# Editing a minibinder against a fungal EF-hand protein

The starting design was a 71-residue minibinder that lay against its target with an N-terminal loop and two helices, 1 and 3. The target was an EF-hand domain-containing protein from Neocallimastigaceae, possibly just one domain of it.

Target sequence: MATRAPISFLKPDGTLTDKLCHLLKEIFITFDKDQDGVLSREELKHYFSILSGVQLSEESLDLTMLMISGNIIGFTLTDFFSFYEYQTHHYYNETMKDLSRLYNQKTIQERLFT

Starting design: SVFVDVGKSPRMQRFFEENLKEILRKALPGASEEEIEELYNEFLRILEEKGSVEEAIKEMVRKIIKLIEEQ

Here is the predicted structure of the unmutated complex.
């Protein structure tokens, strides 16, 4: 298994490519139900439970939120990008799996790999 | 997504251990560096007492959340 993200995912400086950011922003907006610019704790729990297919424990959510955002209230868009930068850097197949659950392969290929 | 069993993942445990001071600085913006060092040392004591990295992280997370709520 490849341990390094494709160049379409991360820039040389380790930040997300613009193409990946655009897809992730669309996802963020979709799940930010009250459109307040923050994915609430409950919205994050719902989001990650959908992507993983299992109910997320409160402890796992707490730990991840503290590590990424420094709080247990919610993710801003910047926090959401930081999460995906970390995941893509260390577990890029998980980022591809997340995208595949939310977009068909044709869309991913066209928007991310061209 | 990596959210399943984050506390049991060796990579996530290592990330927590290596970045705990930065996590504390973000979560407790009013804390002095001396207070951050004291909290880090408390985590090391919990690690010794628990004998399990997973359980020590859980206890430290609960402590951090309580401190956030007291701000």
């Amino acid at each position: 298994m490849a341990t390094r993200a494709p160049i379409s995912f991360l820039k040389p400086d380790g930040t997300l490519t613009d193409k990946l950011c655009h897809l992730l922003k669309e996802i963020f907006i979709t799940f930010d139900k009250d459109q307040d610019g923050v994915l609430s704790r409950e919205e994050l729990k719902h989001y990650f439970s959908i992507l993983s297919g299992v109910q997320l424990s409160e402890e796992s959510l707490d730990l991840t939120m503290l590590m990424i955002s420094g709080n247990i209230i919610g993710f801003t868009l910047t926090d959401f990008f930081s999460f995906y930068e970390y995941q893509t850097h260390h577990y890029y197949n998980e980022t591809m799996k997340d995208l595949s659950r939310l977009y068909n392969q044709k869309t991913i290929q066209e928007r991310l790999f061209t | 997504s990596v959210f399943v069993d984050v506390g049991k993942s060796p990579r996530m445990q290592r990330f927590f251990e290596e970045n705990l001071k930065e996590i504390l600085r973000k979560a407790l913006p009013g804390a002095s560096e001396e207070e951050i060092e004291e909290l880090y040392n408390e985590f090391l004591r919990i690690l010794e007492e628990k004998g399990s990295v997973e359980e020590a992280i859980k206890e430290m997370v609960r402590k951090i959340i309580k401190l956030i709520e007291e701000q």

All the structures and binding effects described here came from a prediction model, not from laboratory measurements.

In the binder's loop, V2 lay near target Q87 and Y91, while F3 nestled among target F48, L56, T64 and F83. Helix 1 ran from target H90 and Y91, past Y86 and M67, to the loop at G70. Helix 3 covered target L63 and L66 and formed salt bridges with target E59.

Each step edited the template, meaning the best design so far, and was compared with it. Edits were carried forward only when a variant became the new template.

## The helices over the hydrophobic patch

Step 1 made the edit F15S, which was predicted to weaken binding greatly. Binder F15, in helix 1, had rested against target M67 and Y86, and the variant could not be placed reliably. Serine is probably too small and polar to cover a methionine and an aromatic ring.

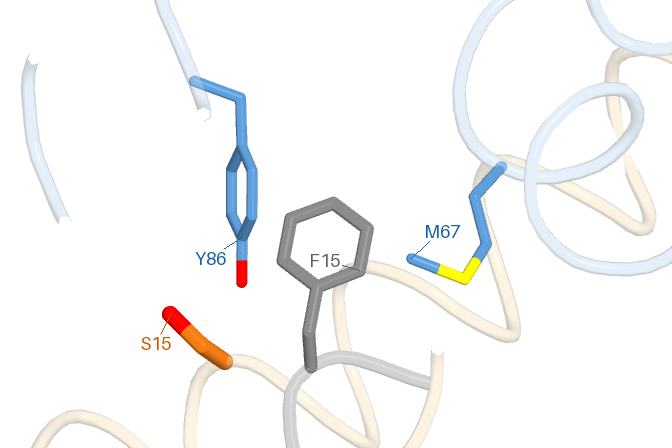
F15S laid onto the template's pose beside target M67 and Y86, with the old side chain gray, the new one orange and target residues blue. Only one of the repeated predictions is pictured each time, with dashes for its possible hydrogen bonds; the text goes by what most predictions agree on, which may be fewer bonds.

Step 2 tried I64F, and the modelled interaction got much weaker. Binder I64, in helix 3, had met target L66, but no trustworthy complex emerged with phenylalanine. The ring is hydrophobic too, so its size or shape may have been the obstacle.

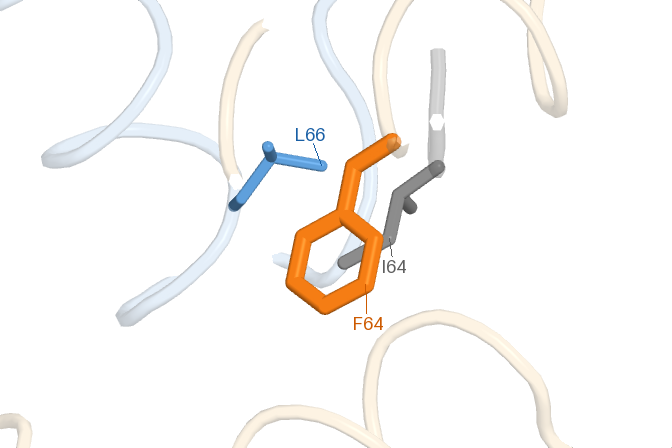
I64F shown with target L66.

Step 3 combined D5A, V6L and I23F, and underperformed badly in silico. In the binder's loop, D5 had grazed target S60 and V6 had lain against target S60 and L63, while I23 in helix 1 had covered target L66 and M67. Two close-fitting side chains grew at once, but without a dependable structure no single edit could be blamed.

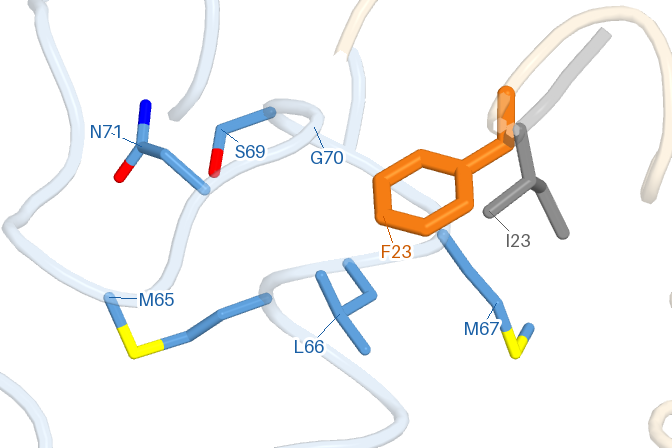
I23F laid onto the template's pose near target L66, M67 and G70.

With F15E in step 4, binding was predicted to weaken sharply, and the binder's position became uncertain. Glutamate offered a charge where phenylalanine had covered target M67 and Y86. Together with the serine result, this suggested a need for a large, mostly nonpolar side chain.

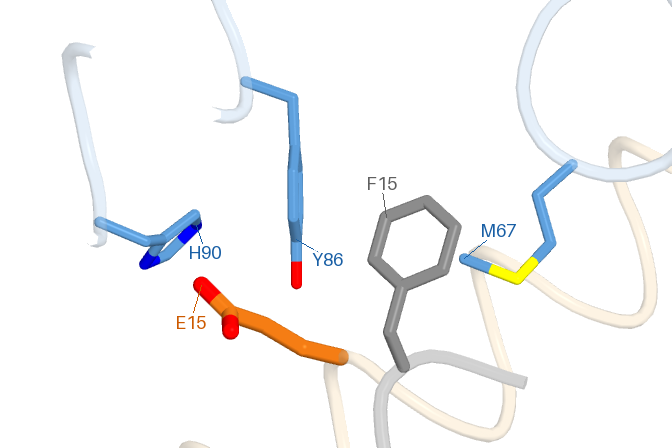
F15E laid onto the template's pose among target M67, Y86 and H90.

Step 5 brought F3V, R62I and I65Y, and the modelled interaction became far weaker. The edits shrank binder F3 in its hydrophobic pocket, removed the charge that binder R62 had paired with target E59, and put a ring where binder I65 had met target D62 and I72. No reliable arrangement was found, and any of these could have contributed.

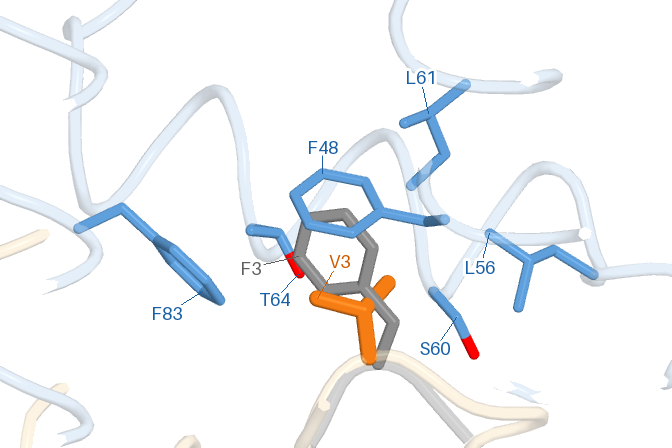
F3V among target F48, L56, T64 and F83.

## From target Y91 to the G70 loop

M12S, the edit in step 6, underperformed in silico. Binder M12 in helix 1 had leaned on target M67 and Y86, whereas serine only brushed them and Y91. Binder R11 also lost its hydrogen bond to target Y91. The short side chain probably left this surface underfilled.

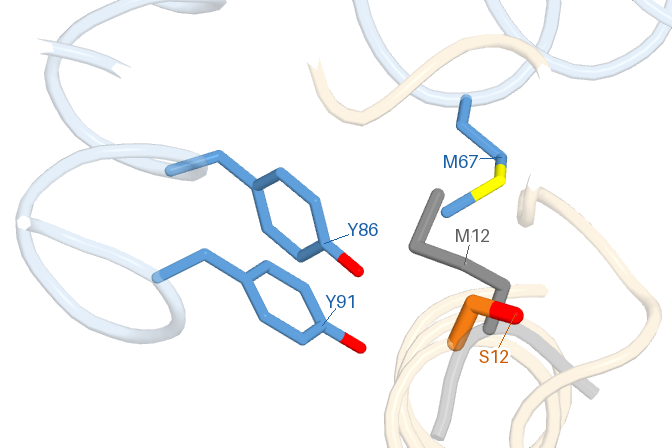
M12S beside target M67, Y86 and Y91.

Step 7 joined F15Y, V61I and R62Q, which together were predicted to weaken binding. Binder Y15 kept the contacts with target M67 and Y86, while binder residue 61 shifted from target L66 to D62 and L63. Neutral Q62 gave up the salt bridge to target E59, and binder R11 lost its hydrogen bonds to target H90 and Y91. These polar losses may explain the result, though no edit was isolated.

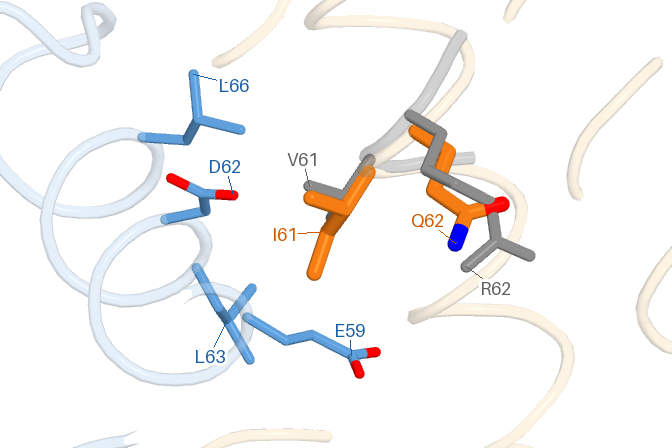
V61I and R62Q facing target E59, D62, L63 and L66.

In step 8, K26W made the modelled interaction much weaker. Binder K26 in helix 1 had reached over target G70 and hydrogen-bonded to the backbone of target I68. The variant had no credible placement, perhaps because a rigid indole cannot reach backbone oxygens as a flexible lysine can.

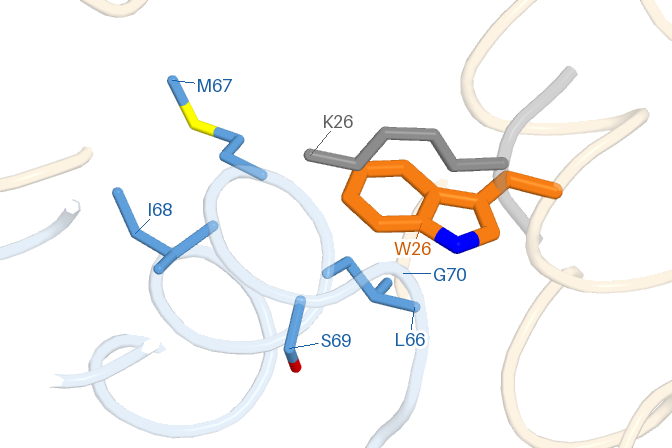
K26W next to target I68, S69 and G70.

Step 9 introduced F16H and underperformed by a wide margin in silico. Binder F16 in helix 1 had sat against target L63, and with histidine the complex was poorly defined. A smaller, more polar ring is probably a poor partner for leucine.

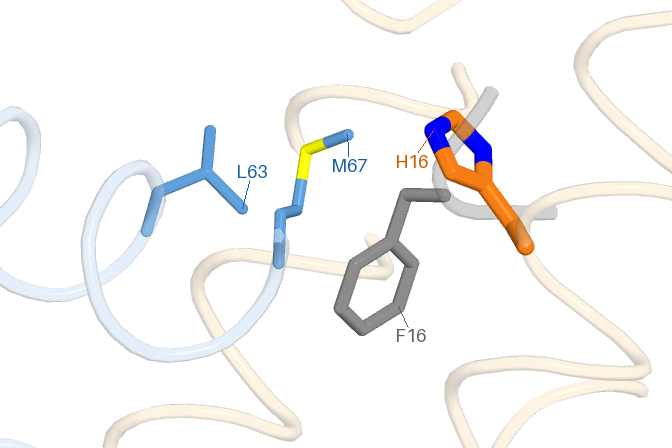
F16H near target L63 and M67.

I64E followed in step 10 and was predicted to weaken binding severely, again leaving no reliable structure. It put a carboxylate where the binder had met target L66. Since both a charge and a large ring had fared poorly here, the position appeared to need a compact hydrophobic side chain.

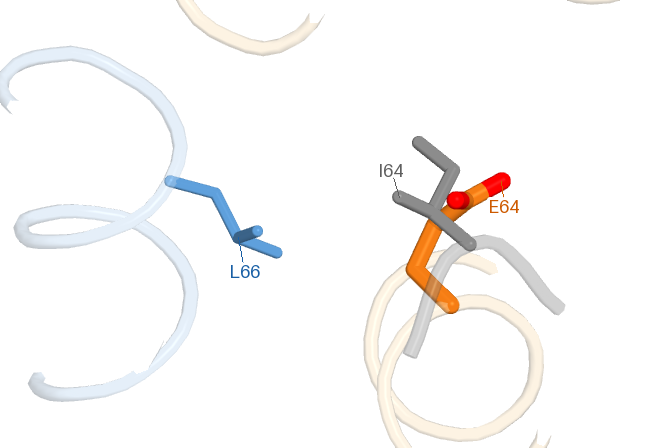
I64E shown with target L66.

Step 11 tested K26L, and the modelled interaction weakened greatly. Leucine could not hydrogen-bond to the backbone of target I68 and hardly reached target G70. Binder F3 gained contact with target S60 and L61, but binder R11 lost its hydrogen bond to target Y91 and binder K58 its salt bridge to target E59. Like tryptophan, leucine lacks the long, positively charged arm that this site seemed to favor.

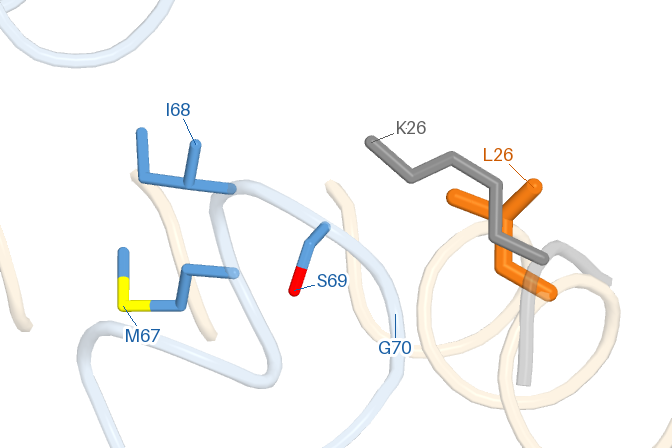
K26L next to target I68, S69 and G70.

## The N-terminal loop and the start of helix 1

Step 12 made the edit V2P, which was predicted to strengthen binding and so entered the template. Binder V2 had touched target F83, Q87, Y91 and E94, with a backbone hydrogen bond to Q87. Proline kept only Y91 and E94, and binder S1 lost its backbone hydrogen bonds to target E94 and D98. In exchange, binder F3 reached target Q87 and binder M12 reached target Y91. The contacts alone did not explain the gain, but proline may have stiffened the loop in a useful shape.

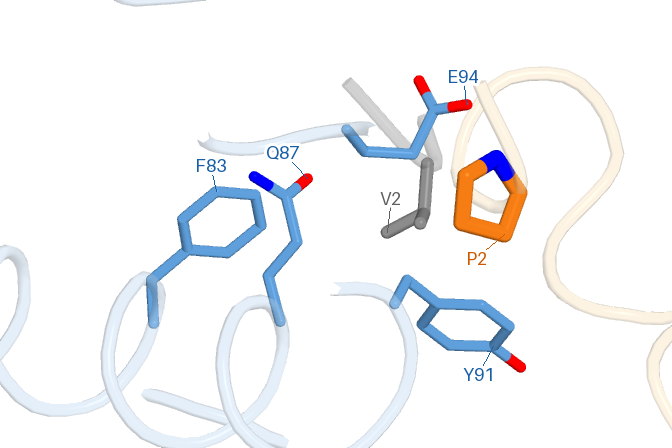
V2P among target F83, Q87, Y91 and E94.

R11M, in step 13, underperformed in silico. Methionine still lay against target H90 and Y91 but lacked the hydrogen bonds that binder R11 had made to them. Binder F3 also traded target T64 for Y91. Nonpolar contact alone seemed insufficient to replace arginine.

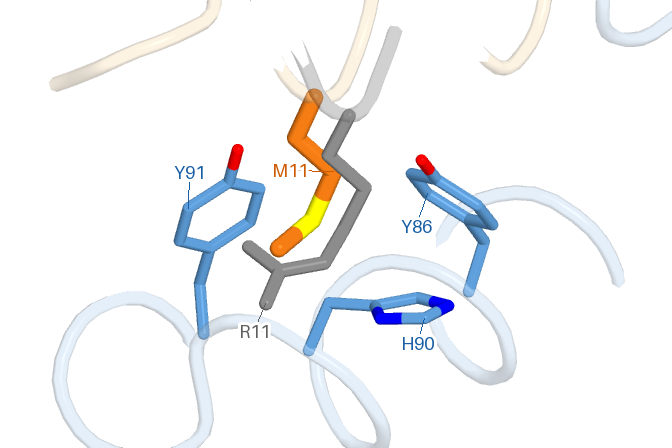
R11M beside target Y86, H90 and Y91.

Step 14 combined V6W, R11L and I57L, and the modelled interaction got weaker. Binder W6 kept target S60 and L63, adding contact with E59 and a hydrogen bond to the S60 backbone, while binder V4 lost its own bond to that backbone. Binder L57 still met target L63, but L11 retained only target Y91, without hydrogen bonds. Losing the arginine was a plausible cause, although the edits could not be separated.

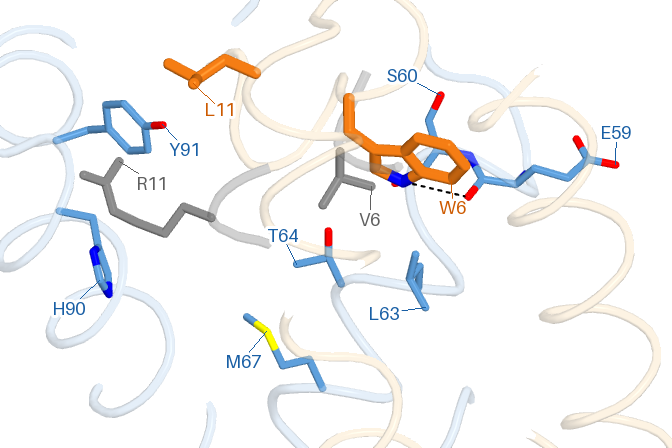
V6W and R11L with target E59, S60, L63, H90 and Y91.

In step 15, F3Y, V6L and R11F were together predicted to weaken binding greatly. Binder F3 had by now settled against target T64, F83, Y86 and Q87, of which tyrosine kept only T64 while picking up F48. Binder L6 left target S60 and L63 for T64, and F11 lay on target Y86 and H90 without hydrogen bonds. Binder P2 moved from target Y91 and E94 to F48 and F83, suggesting that the whole loop had been displaced.

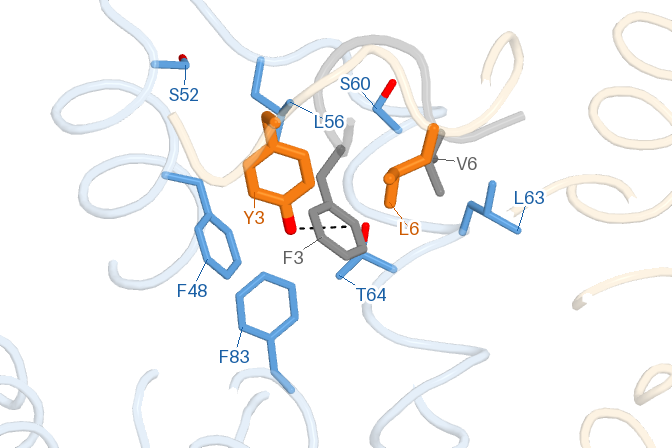
F3Y and V6L among target F48, S60, L63, T64 and F83.

With R11E in step 16, the modelled interaction became weaker. Glutamate still touched and hydrogen-bonded to target H90 and Y91, so the contacts did not account for the result. Considering methionine as well, arginine's positive charge may have mattered, perhaps because this part of the target carries acidic residues such as E94.

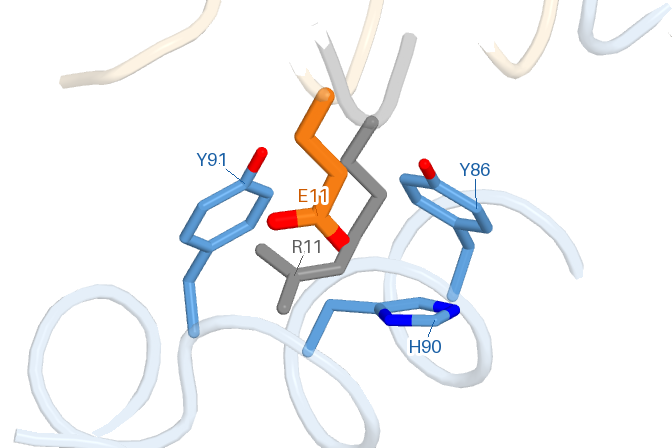
R11E beside target Y86, H90 and Y91.

Step 17 introduced G7F, which outperformed in silico and joined V2P in the template. Glycine in the binder's loop had scarcely reached target L63, whereas phenylalanine lay against both L63 and E59. Binder K58 lost its contact and salt bridge with target E59. Covering more of the leucine apparently outweighed that ion pair.

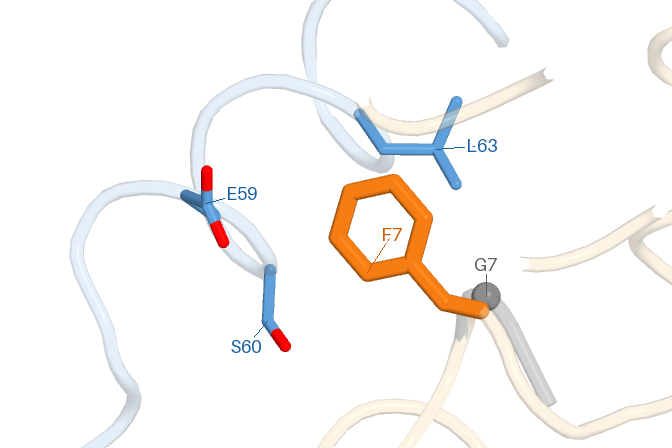
G7F near target E59, S60 and L63.

## Along helix 1 and the preceding loop

Step 18 brought F3Q, F15I and A27N, and underperformed heavily in silico. It removed the binder rings facing target F83 and Y86 and enlarged binder A27, which had skimmed target L66 and G70. The complex could not be modelled with confidence. Losing both rings was a likely cause, though the three edits were not tested singly.

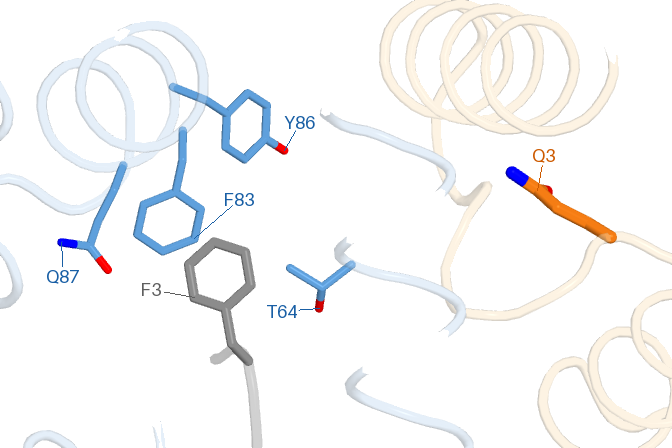
F3Q laid onto the template's pose among target T64, F83, Y86 and Q87.

Step 19 joined S9E, M12L and K26R, which were predicted to strengthen binding and were all carried forward. Binder S9 had hydrogen-bonded to target Y91, which glutamate only grazed. Binder L12 kept target Y86 and Y91 but let go of M67. In this template, binder K26 had merely rested on target G70, while arginine also touched target S69 and hydrogen-bonded to the I68 and S69 backbone. A guanidinium group suits neighbouring backbone oxygens well, but the gain belonged to the three edits together.

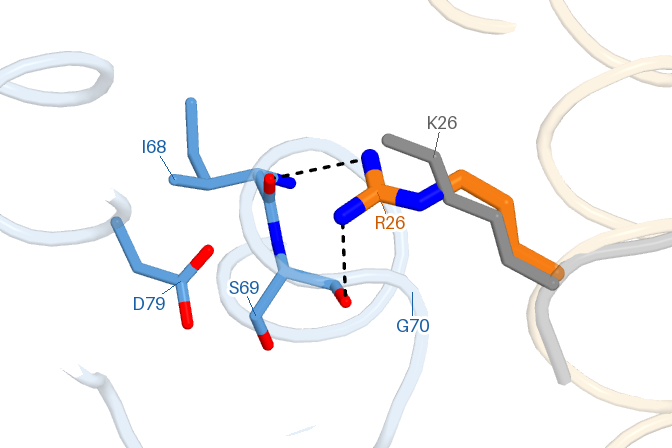
K26R with target I68, S69, G70 and D79.

## What the target wants

The best design overall carried V2P, G7F, S9E, M12L and K26R. It far outperformed the start in silico, and its interface was predicted with confidence.

Final design: SPFVDVFKEPRLQRFFEENLKEILRRALPGASEEEIEELYNEFLRILEEKGSVEEAIKEMVRKIIKLIEEQ

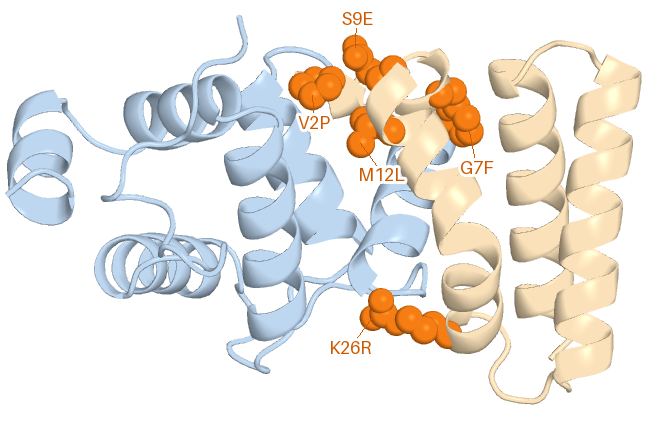
The final complex, with the target pale blue, the binder pale orange and side chains that differ from the start as orange spheres.

The predictions favored close hydrophobic cover of target L63, L66, M67 and Y86. On the binder, that meant phenylalanine at 7, 15 and 16, isoleucine at 64, and methionine or leucine at 12. Proline was preferred over valine at binder position 2, against target Y91. Binder F3 near target F83, I23 over target L66 and M67, and R62 opposite target E59 also persisted, although they were only ever edited in combinations.

At the ends of this surface, the predictions favored long, positively charged binder side chains: arginine at 11 for target H90 and Y91, and lysine or arginine at 26 for the backbone around target I68 and S69.

The changes to avoid, according to these predictions, were serine or a charge at binder position 15, serine at 12, histidine at 16, a ring or a charge at 64, hydrophobic replacements at 11 or 26, and charge reversal at 11.